# Tuning a nanobody against a Derxia DUF4144 protein

The target is a DUF4144 family protein from Derxia, possibly a single domain of it: MTRTPCWPGVLRQRGIDELLPVRDVGHWTSDLDFRHWRPHDGDCVIDSNGVVFDAVLPVSACPPAIVPRGDGSLMSLGKFSELVRRHLSMAGQCCVSKIELASFAEGIALVAQTAD

The starting binder is a nanobody: QVQLVESGGGLVQAGGSLRLSCAASGRTSRIKDMGWFRQAPGKEREFVAAISWRLGSTYYADSVKGRFTISRDNAKNTVYLQMNSLKPEDTAVYYCAATSIFQRDVDIEEYYPYWGQGTQVTVSS

Predicted starting complex, target first:
Amino acid sequence: MTRTPCWPGVLRQRGIDELLPVRDVGHWTSDLDFRHWRPHDGDCVIDSNGVVFDAVLPVSACPPAIVPRGDGSLMSLGKFSELVRRHLSMAGQCCVSKIELASFAEGIALVAQTAD
Amino acid sequence: QVQLVESGGGLVQAGGSLRLSCAASGRTSRIKDMGWFRQAPGKEREFVAAISWRLGSTYYADSVKGRFTISRDNAKNTVYLQMNSLKPEDTAVYYCAATSIFQRDVDIEEYYPYWGQGTQVTVSS
């Protein structure tokens, strides 16, 4: 049984504070940036429910596959809030320390606002 | 949705210098890495140099270390390749390339989705 993300989500690269928004499955599978990208250990997608999916190299030349971490690990909203605050600080947003997320969807929307 | 335009190629005598430019346009705020590759006639395209836009780190192929310098101007979204002490074996078409997602291996051409048209560099003996 293969769980798929509840889009939108964010791509997190291990060791990089910048998060990358992913709008839907079409964005993930068709965007040139994702299709040329090669994941490394710890790179993952966090979906709208906080479920973590590891990004792994596919068998064929396609965008990286995303598979549930373990049996569907959840990231705490507190941990996700920390990731979003680091991202916004990198993007030059002020007052990021005052941000406390009410939901994963709120955090994903904030990341998407800075992608352009 | 990033466009890259190289300039500065030409004919130069061995021992001479040339400076290549690569101007990026479009969604340049998303650029993470930029690099130069080159392809001599009858050879595979090879890595020359790269600069990480975010980290400022520079990377060079062994064949050009000490002779070539990559640099950037973030305000102009432009990367430069200063080529000194040029040799006939540096003759090639030089291509600018860019990524929009951080790549840990900047010397692998398959990880670059965006490419310029190339500029010819010819070094005569």

The site combines a helical stretch (target L32, D33, F34, H36), a strand residue (L20), loops (Q13 to E18, W37, R38, H40, D43) and the chain's end (T114 to D116). The nanobody meets it with its binding loops, CDR1, CDR2 and CDR3. Numbering is sequential along each chain.

Every structure and binding effect here is a model's plausible guess, and none is a measurement. Mutations are always in the binder, and each variant is compared with the baseline, the best design so far.

## 1. Positions 30, 100 and 110

What follows from R to K at position 30 (CDR1), with S to L at 100 and E to H at 110 (CDR3)? The old residues graze target A115, graze target D33 and make a backbone hydrogen bond to target H36, respectively.

The predicted effect is positive, making this the baseline. K30 forms a salt bridge with target E18, bonds to the T114 backbone and lies against D116. L100 rests on target D33, and H110 keeps the backbone bond. Either newly engaged position could explain the gain.

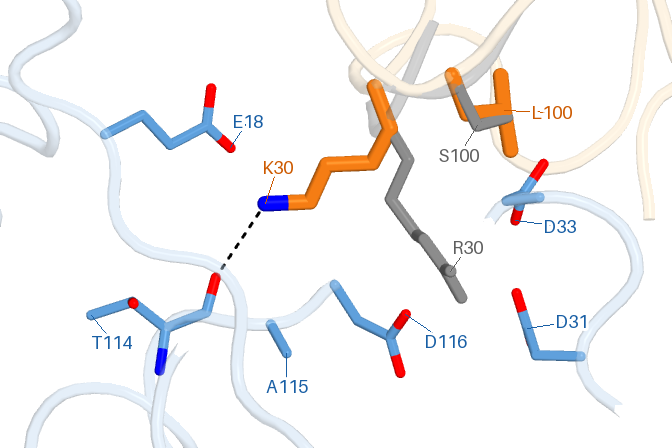
R to K at 30 and S to L at 100 near target E18, D33 and D116, with old side chains gray, new ones orange and target residues blue. The close-ups each come from a single predicted structure, whose polar contacts are dashed; the text counts only contacts that most of the models share.

## 2. Positions 30, 111 and 113

How about K to R at position 30, Y to F at 111 and P to V at 113? The lysine pairs with target E18, while in CDR3 the tyrosine touches target R38 and the proline target L32 and H36.

The prediction is essentially unchanged, and the baseline stays. R30 switches to target D31 and D33, F111 spreads across target H36 to R38, and V113 keeps proline's partners. Lost hydrogen bonds nearby may offset any gains.

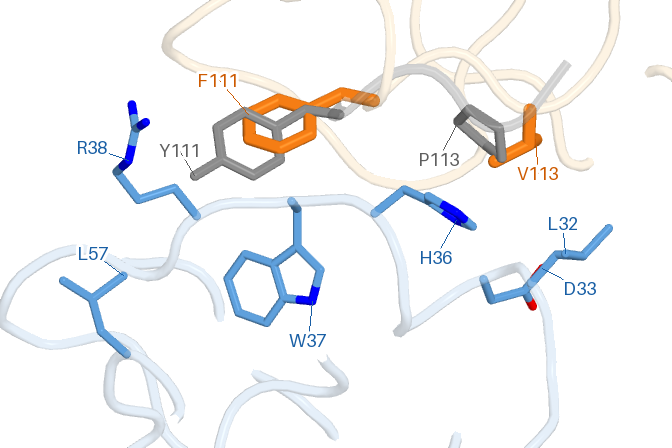
Y to F at 111 and P to V at 113 beside target L32, H36, W37 and R38.

## 3. Positions 33, 103 and 104

What happens with D to Y at position 33 (CDR1), Q to S at 103 and R to K at 104 (CDR3)? The aspartate has no steady partner. Q103 bonds to the backbone of target H36 and R38, and R104 to that of target R14.

This variant falls far behind in the prediction and cannot be placed reliably. Shorter side chains may miss those backbone atoms, though the tyrosine could also be responsible.

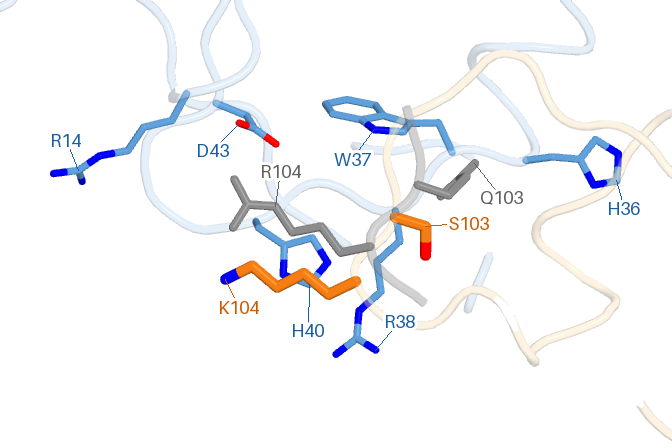
Q to S at 103 and R to K at 104, laid onto the baseline's pose near target R14, H36 and R38.

## 4. Positions 27, 54 and 112

Where do R to Y at position 27 (CDR1), R to L at 54 (CDR2) and Y to A at 112 (CDR3) lead? R27 pairs with target D116, R54 brushes target E18 and M90, and Y112 skims target H36.

The predicted effect is negative. Y27 touches target D116 without a charge, L54 reaches target I16, and A112 still skims target H36. Binder D105 loses its salt bridge to target R38, so weaker charge pairing may contribute.

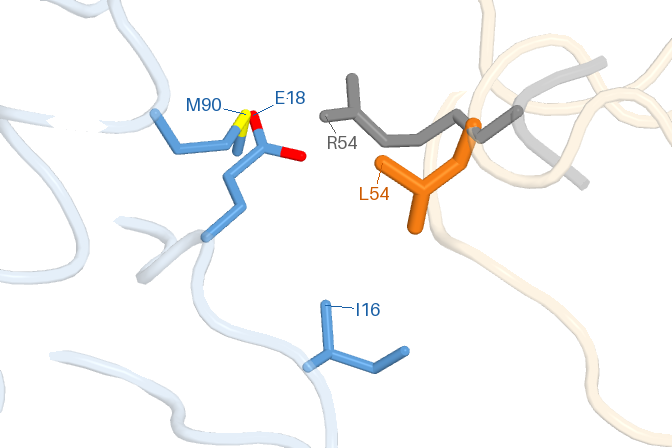
R to L at 54 near target I16, E18 and M90.

## 5. Positions 27 and 101

What comes of R to E at position 27 and I to F at 101? The arginine pairs with target D116, and the CDR3 isoleucine nestles among target L20, D33, F34 and W37.

The variant comes out far behind in the prediction, with no dependable pose. Glutamate may repel target D116, and phenylalanine may overfill the pocket.

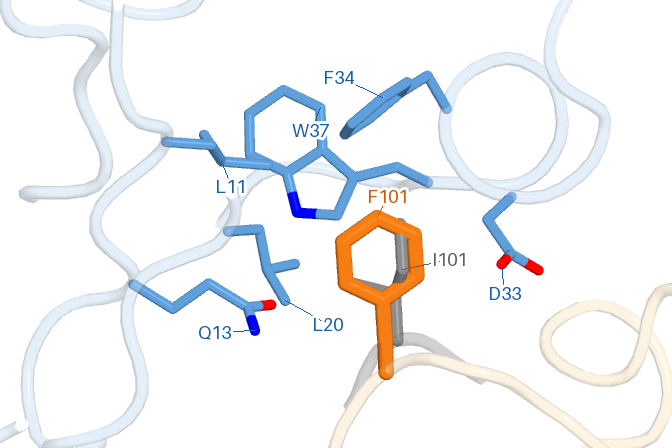
I to F at 101 among target L20, D33, F34 and W37.

## 6. Positions 101 and 110

And I to V at position 101, with H to E at 110? The isoleucine occupies that pocket, and the histidine's backbone bonds to target H36.

The predicted effect is strongly negative. E110 keeps the bond, but V101, a carbon smaller, no longer reaches target F34. An underfilled pocket is a likely cause, though the added negative charge may matter too.

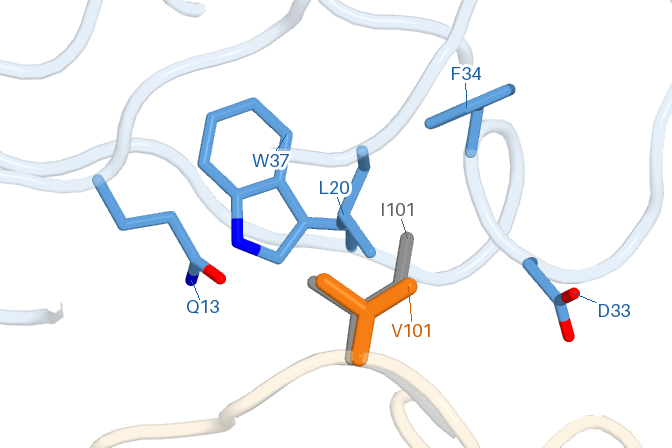
I to V at 101 among target L20, F34 and W37.

## 7. Positions 113 and 114

What do P to G at position 113 and Y to F at 114 do? At this end of CDR3, the proline touches target L32 and H36, and the tyrosine hydrogen-bonds to target D33.

In the prediction, the pair lands far behind and the pose becomes uncertain. Glycine probably loosens the loop, while phenylalanine lacks the bonding hydroxyl.

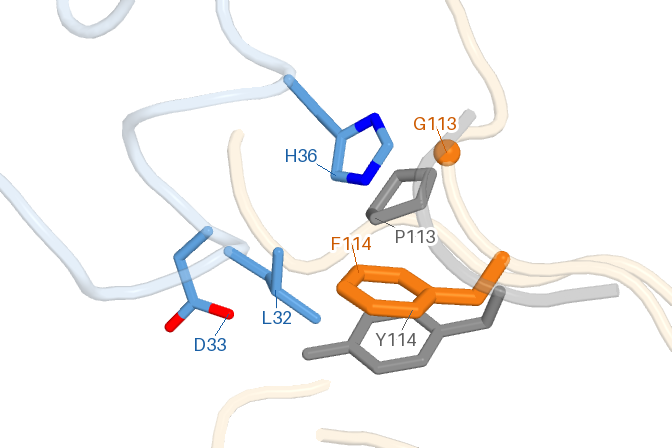
P to G at 113 and Y to F at 114 near target L32, D33 and H36.

## 8. Positions 27 and 100

How do R to K at position 27 and L to R at 100 fare? The arginine pairs with target D116, and the leucine rests on target D33.

This variant comes out far ahead in the prediction and becomes the baseline. R100 bridges to both target D33 and D116. K27 merely touches target D116, which binder S29 now hydrogen-bonds. A positive charge between the aspartates probably helps, although neither mutation is tested alone.

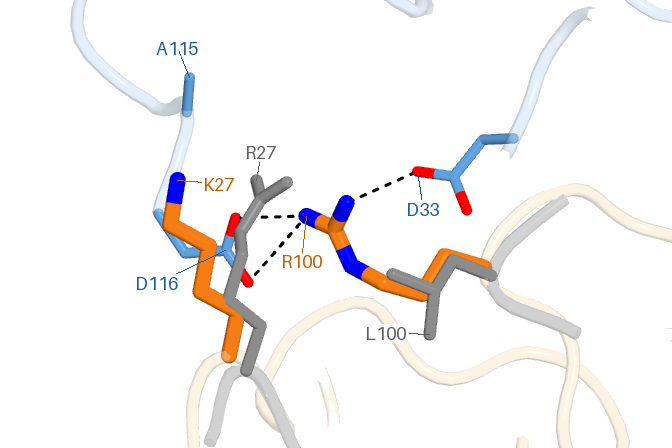
L to R at 100 and R to K at 27 near target D33 and D116.

## 9. Positions 30, 100 and 110

What about K to R at position 30, R to T at 100 and H to E at 110? K30 pairs with target E18, R100 with target D33 and D116, and H110 grazes target H36 and C62.

The predicted effect is sharply negative. R30 only brushes the target's tail, T100 hydrogen-bonds to target D33, and E110 stays peripheral. The vanished salt bridges plausibly explain the drop.

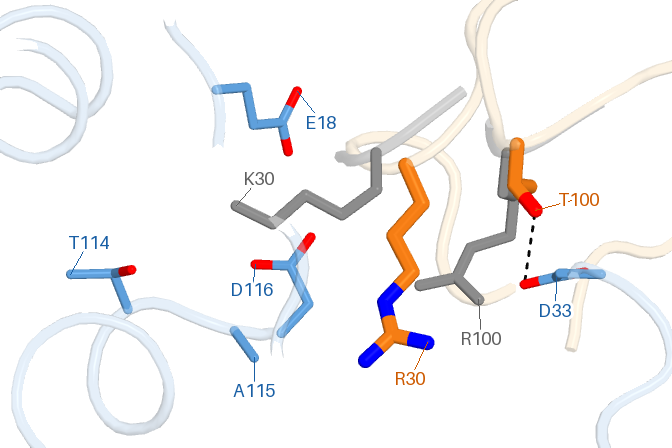
K to R at 30 and R to T at 100 near target E18, D33 and D116.

## 10. Positions 104, 105 and 114

What results from R to Y at position 104, D to S at 105 and Y to E at 114? These CDR3 residues engage the target's R14 backbone, R38 and D33, respectively.

The prediction puts this variant far behind. Y104 trades the backbone bond for one to target D43, and S105 loses the salt bridge. E114 sits near target D33, where like charges presumably repel.

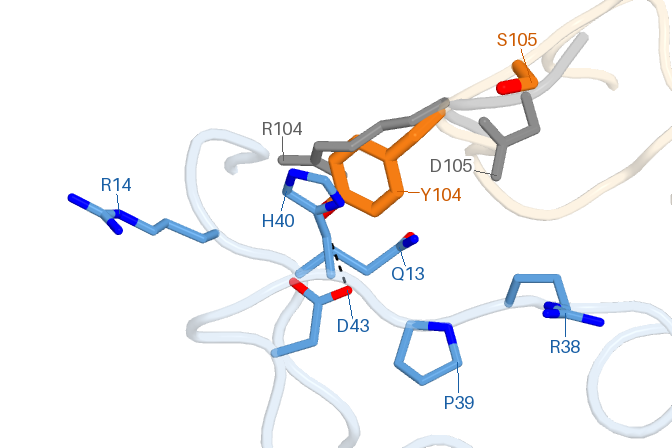
R to Y at 104 and D to S at 105 near target R14, R38, H40 and D43.

## 11. Positions 30, 101 and 113

How does the design take K to E at position 30, I to S at 101 and P to H at 113? The old residues contact target E18, the F34 pocket, and L32 with H36, respectively.

No trustworthy pose emerges, and the predicted effect is heavily negative. Reversed charge, a small polar residue in a greasy pocket and the loss of proline's rigidity could each contribute.

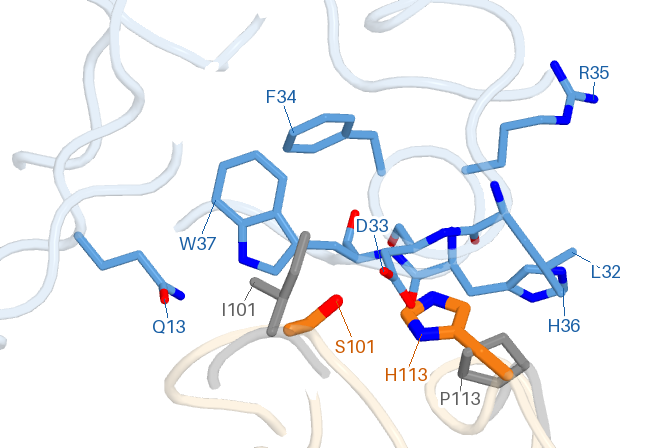
I to S at 101 and P to H at 113, laid onto the baseline's pose near target L32, F34, H36 and W37.

## 12. Positions 27, 102 and 112

What follows K to I at position 27, F to Y at 102 and Y to F at 112? K27 touches target D116, F102 in CDR3 touches target I16 and Q13, and Y112 skims target H36.

This set comes out far behind in the prediction. I27 and Y102 keep their partners, Y102 adds a backbone bond to target W37, and F112 disengages. These contacts explain little, but binder R100 losing its bridge to target D116 may matter.

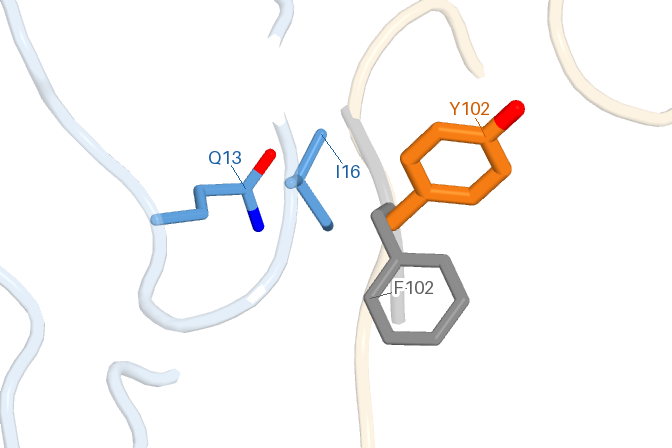
F to Y at 102 beside target Q13 and I16.

## 13. Positions 32, 110 and 114

What changes with K to L at position 32 (CDR1), H to Y at 110 and Y to H at 114? The lysine pairs with target E18, the histidine grazes target H36, and the tyrosine bonds to target D33.

The predicted effect is negative. Y110 engages target H36 and H114 preserves tyrosine's contacts, but the new leucine finds no partner. Binder K30 also lets go of target E18, and a new bridge from binder R54 apparently fails to compensate.

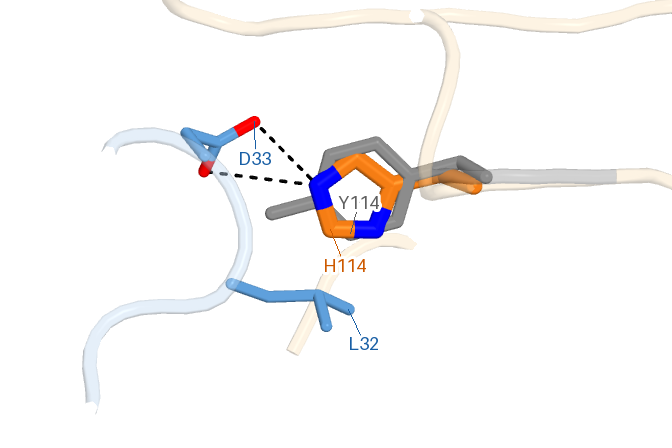
Y to H at 114 beside target L32 and D33.

## 14. Positions 101, 102 and 113

Where does the design go with I to V at position 101, F to Y at 102 and P to D at 113? The originals lie against target F34, I16 and L32, among others.

It drops far behind in the prediction, without a settled pose. All three mutations reduce hydrophobic character, and aspartate brings negative charge toward target D33, so the cause may be shared.

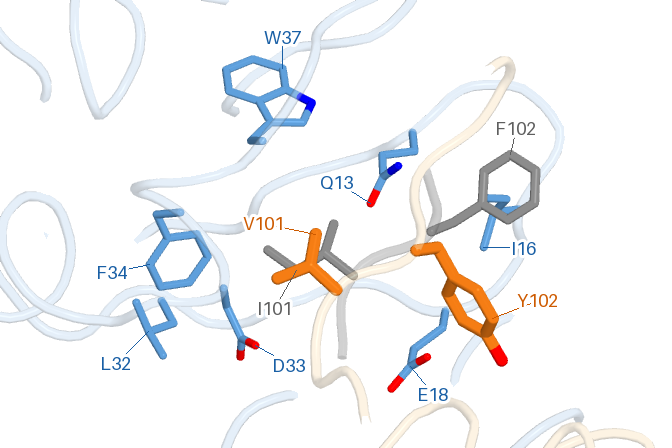
I to V at 101 and F to Y at 102 near target I16, F34 and W37.

## 15. Positions 54 and 105

What is the effect of R to Y at position 54 and D to E at 105? The arginine brushes target M90, and the aspartate pairs with target R38.

The variant comes out ahead in the prediction and becomes the baseline. Y54 lies against target I16, E105 keeps the salt bridge, and binder Y111 gains a hydrogen bond to target R38. Either the ring's packing or glutamate's longer reach may help.

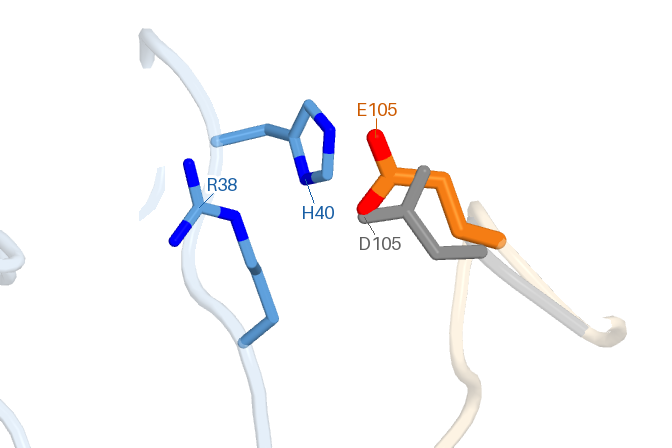
D to E at 105 near target R38 and H40.

## What the predictions favor

Variant 15 is best overall, far ahead of the start in the prediction and with a confidently modelled interface. It carries the mutations of variants 1, 8 and 15, leaving binder K27, K30, Y54, R100, H110 and E105: QVQLVESGGGLVQAGGSLRLSCAASGKTSKIKDMGWFRQAPGKEREFVAAISWYLGSTYYADSVKGRFTISRDNAKNTVYLQMNSLKPEDTAVYYCAATRIFQREVDIEHYYPYWGQGTQVTVSS

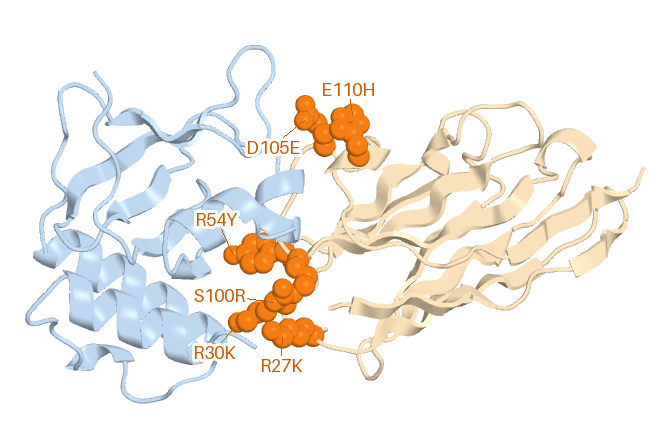
The final complex, with the target pale blue, the binder pale orange and side chains that differ from the start as orange spheres.

Since mutations come in groups, single-position preferences are inferences. The predictions favor positive charge facing target E18, D33 and D116, supplied by binder K30, K32 and R100, and an acid at binder 105 facing target R38.

They also favor binder I101 in the pocket of target L20, F34 and W37, with aromatic rings at binder 54 and 102 against target I16. Binder Q103 and R104 supply long side chains that reach the target's backbone. Proline, or perhaps valine, suits binder 113, and a ring that can hydrogen-bond to target D33 suits binder 114.

The changes to avoid, by these predictions, are resizing binder 101, removing its neighbors' hydrogen bonds or the salt bridges, and placing acids at binder 27, 30, 113 or 114.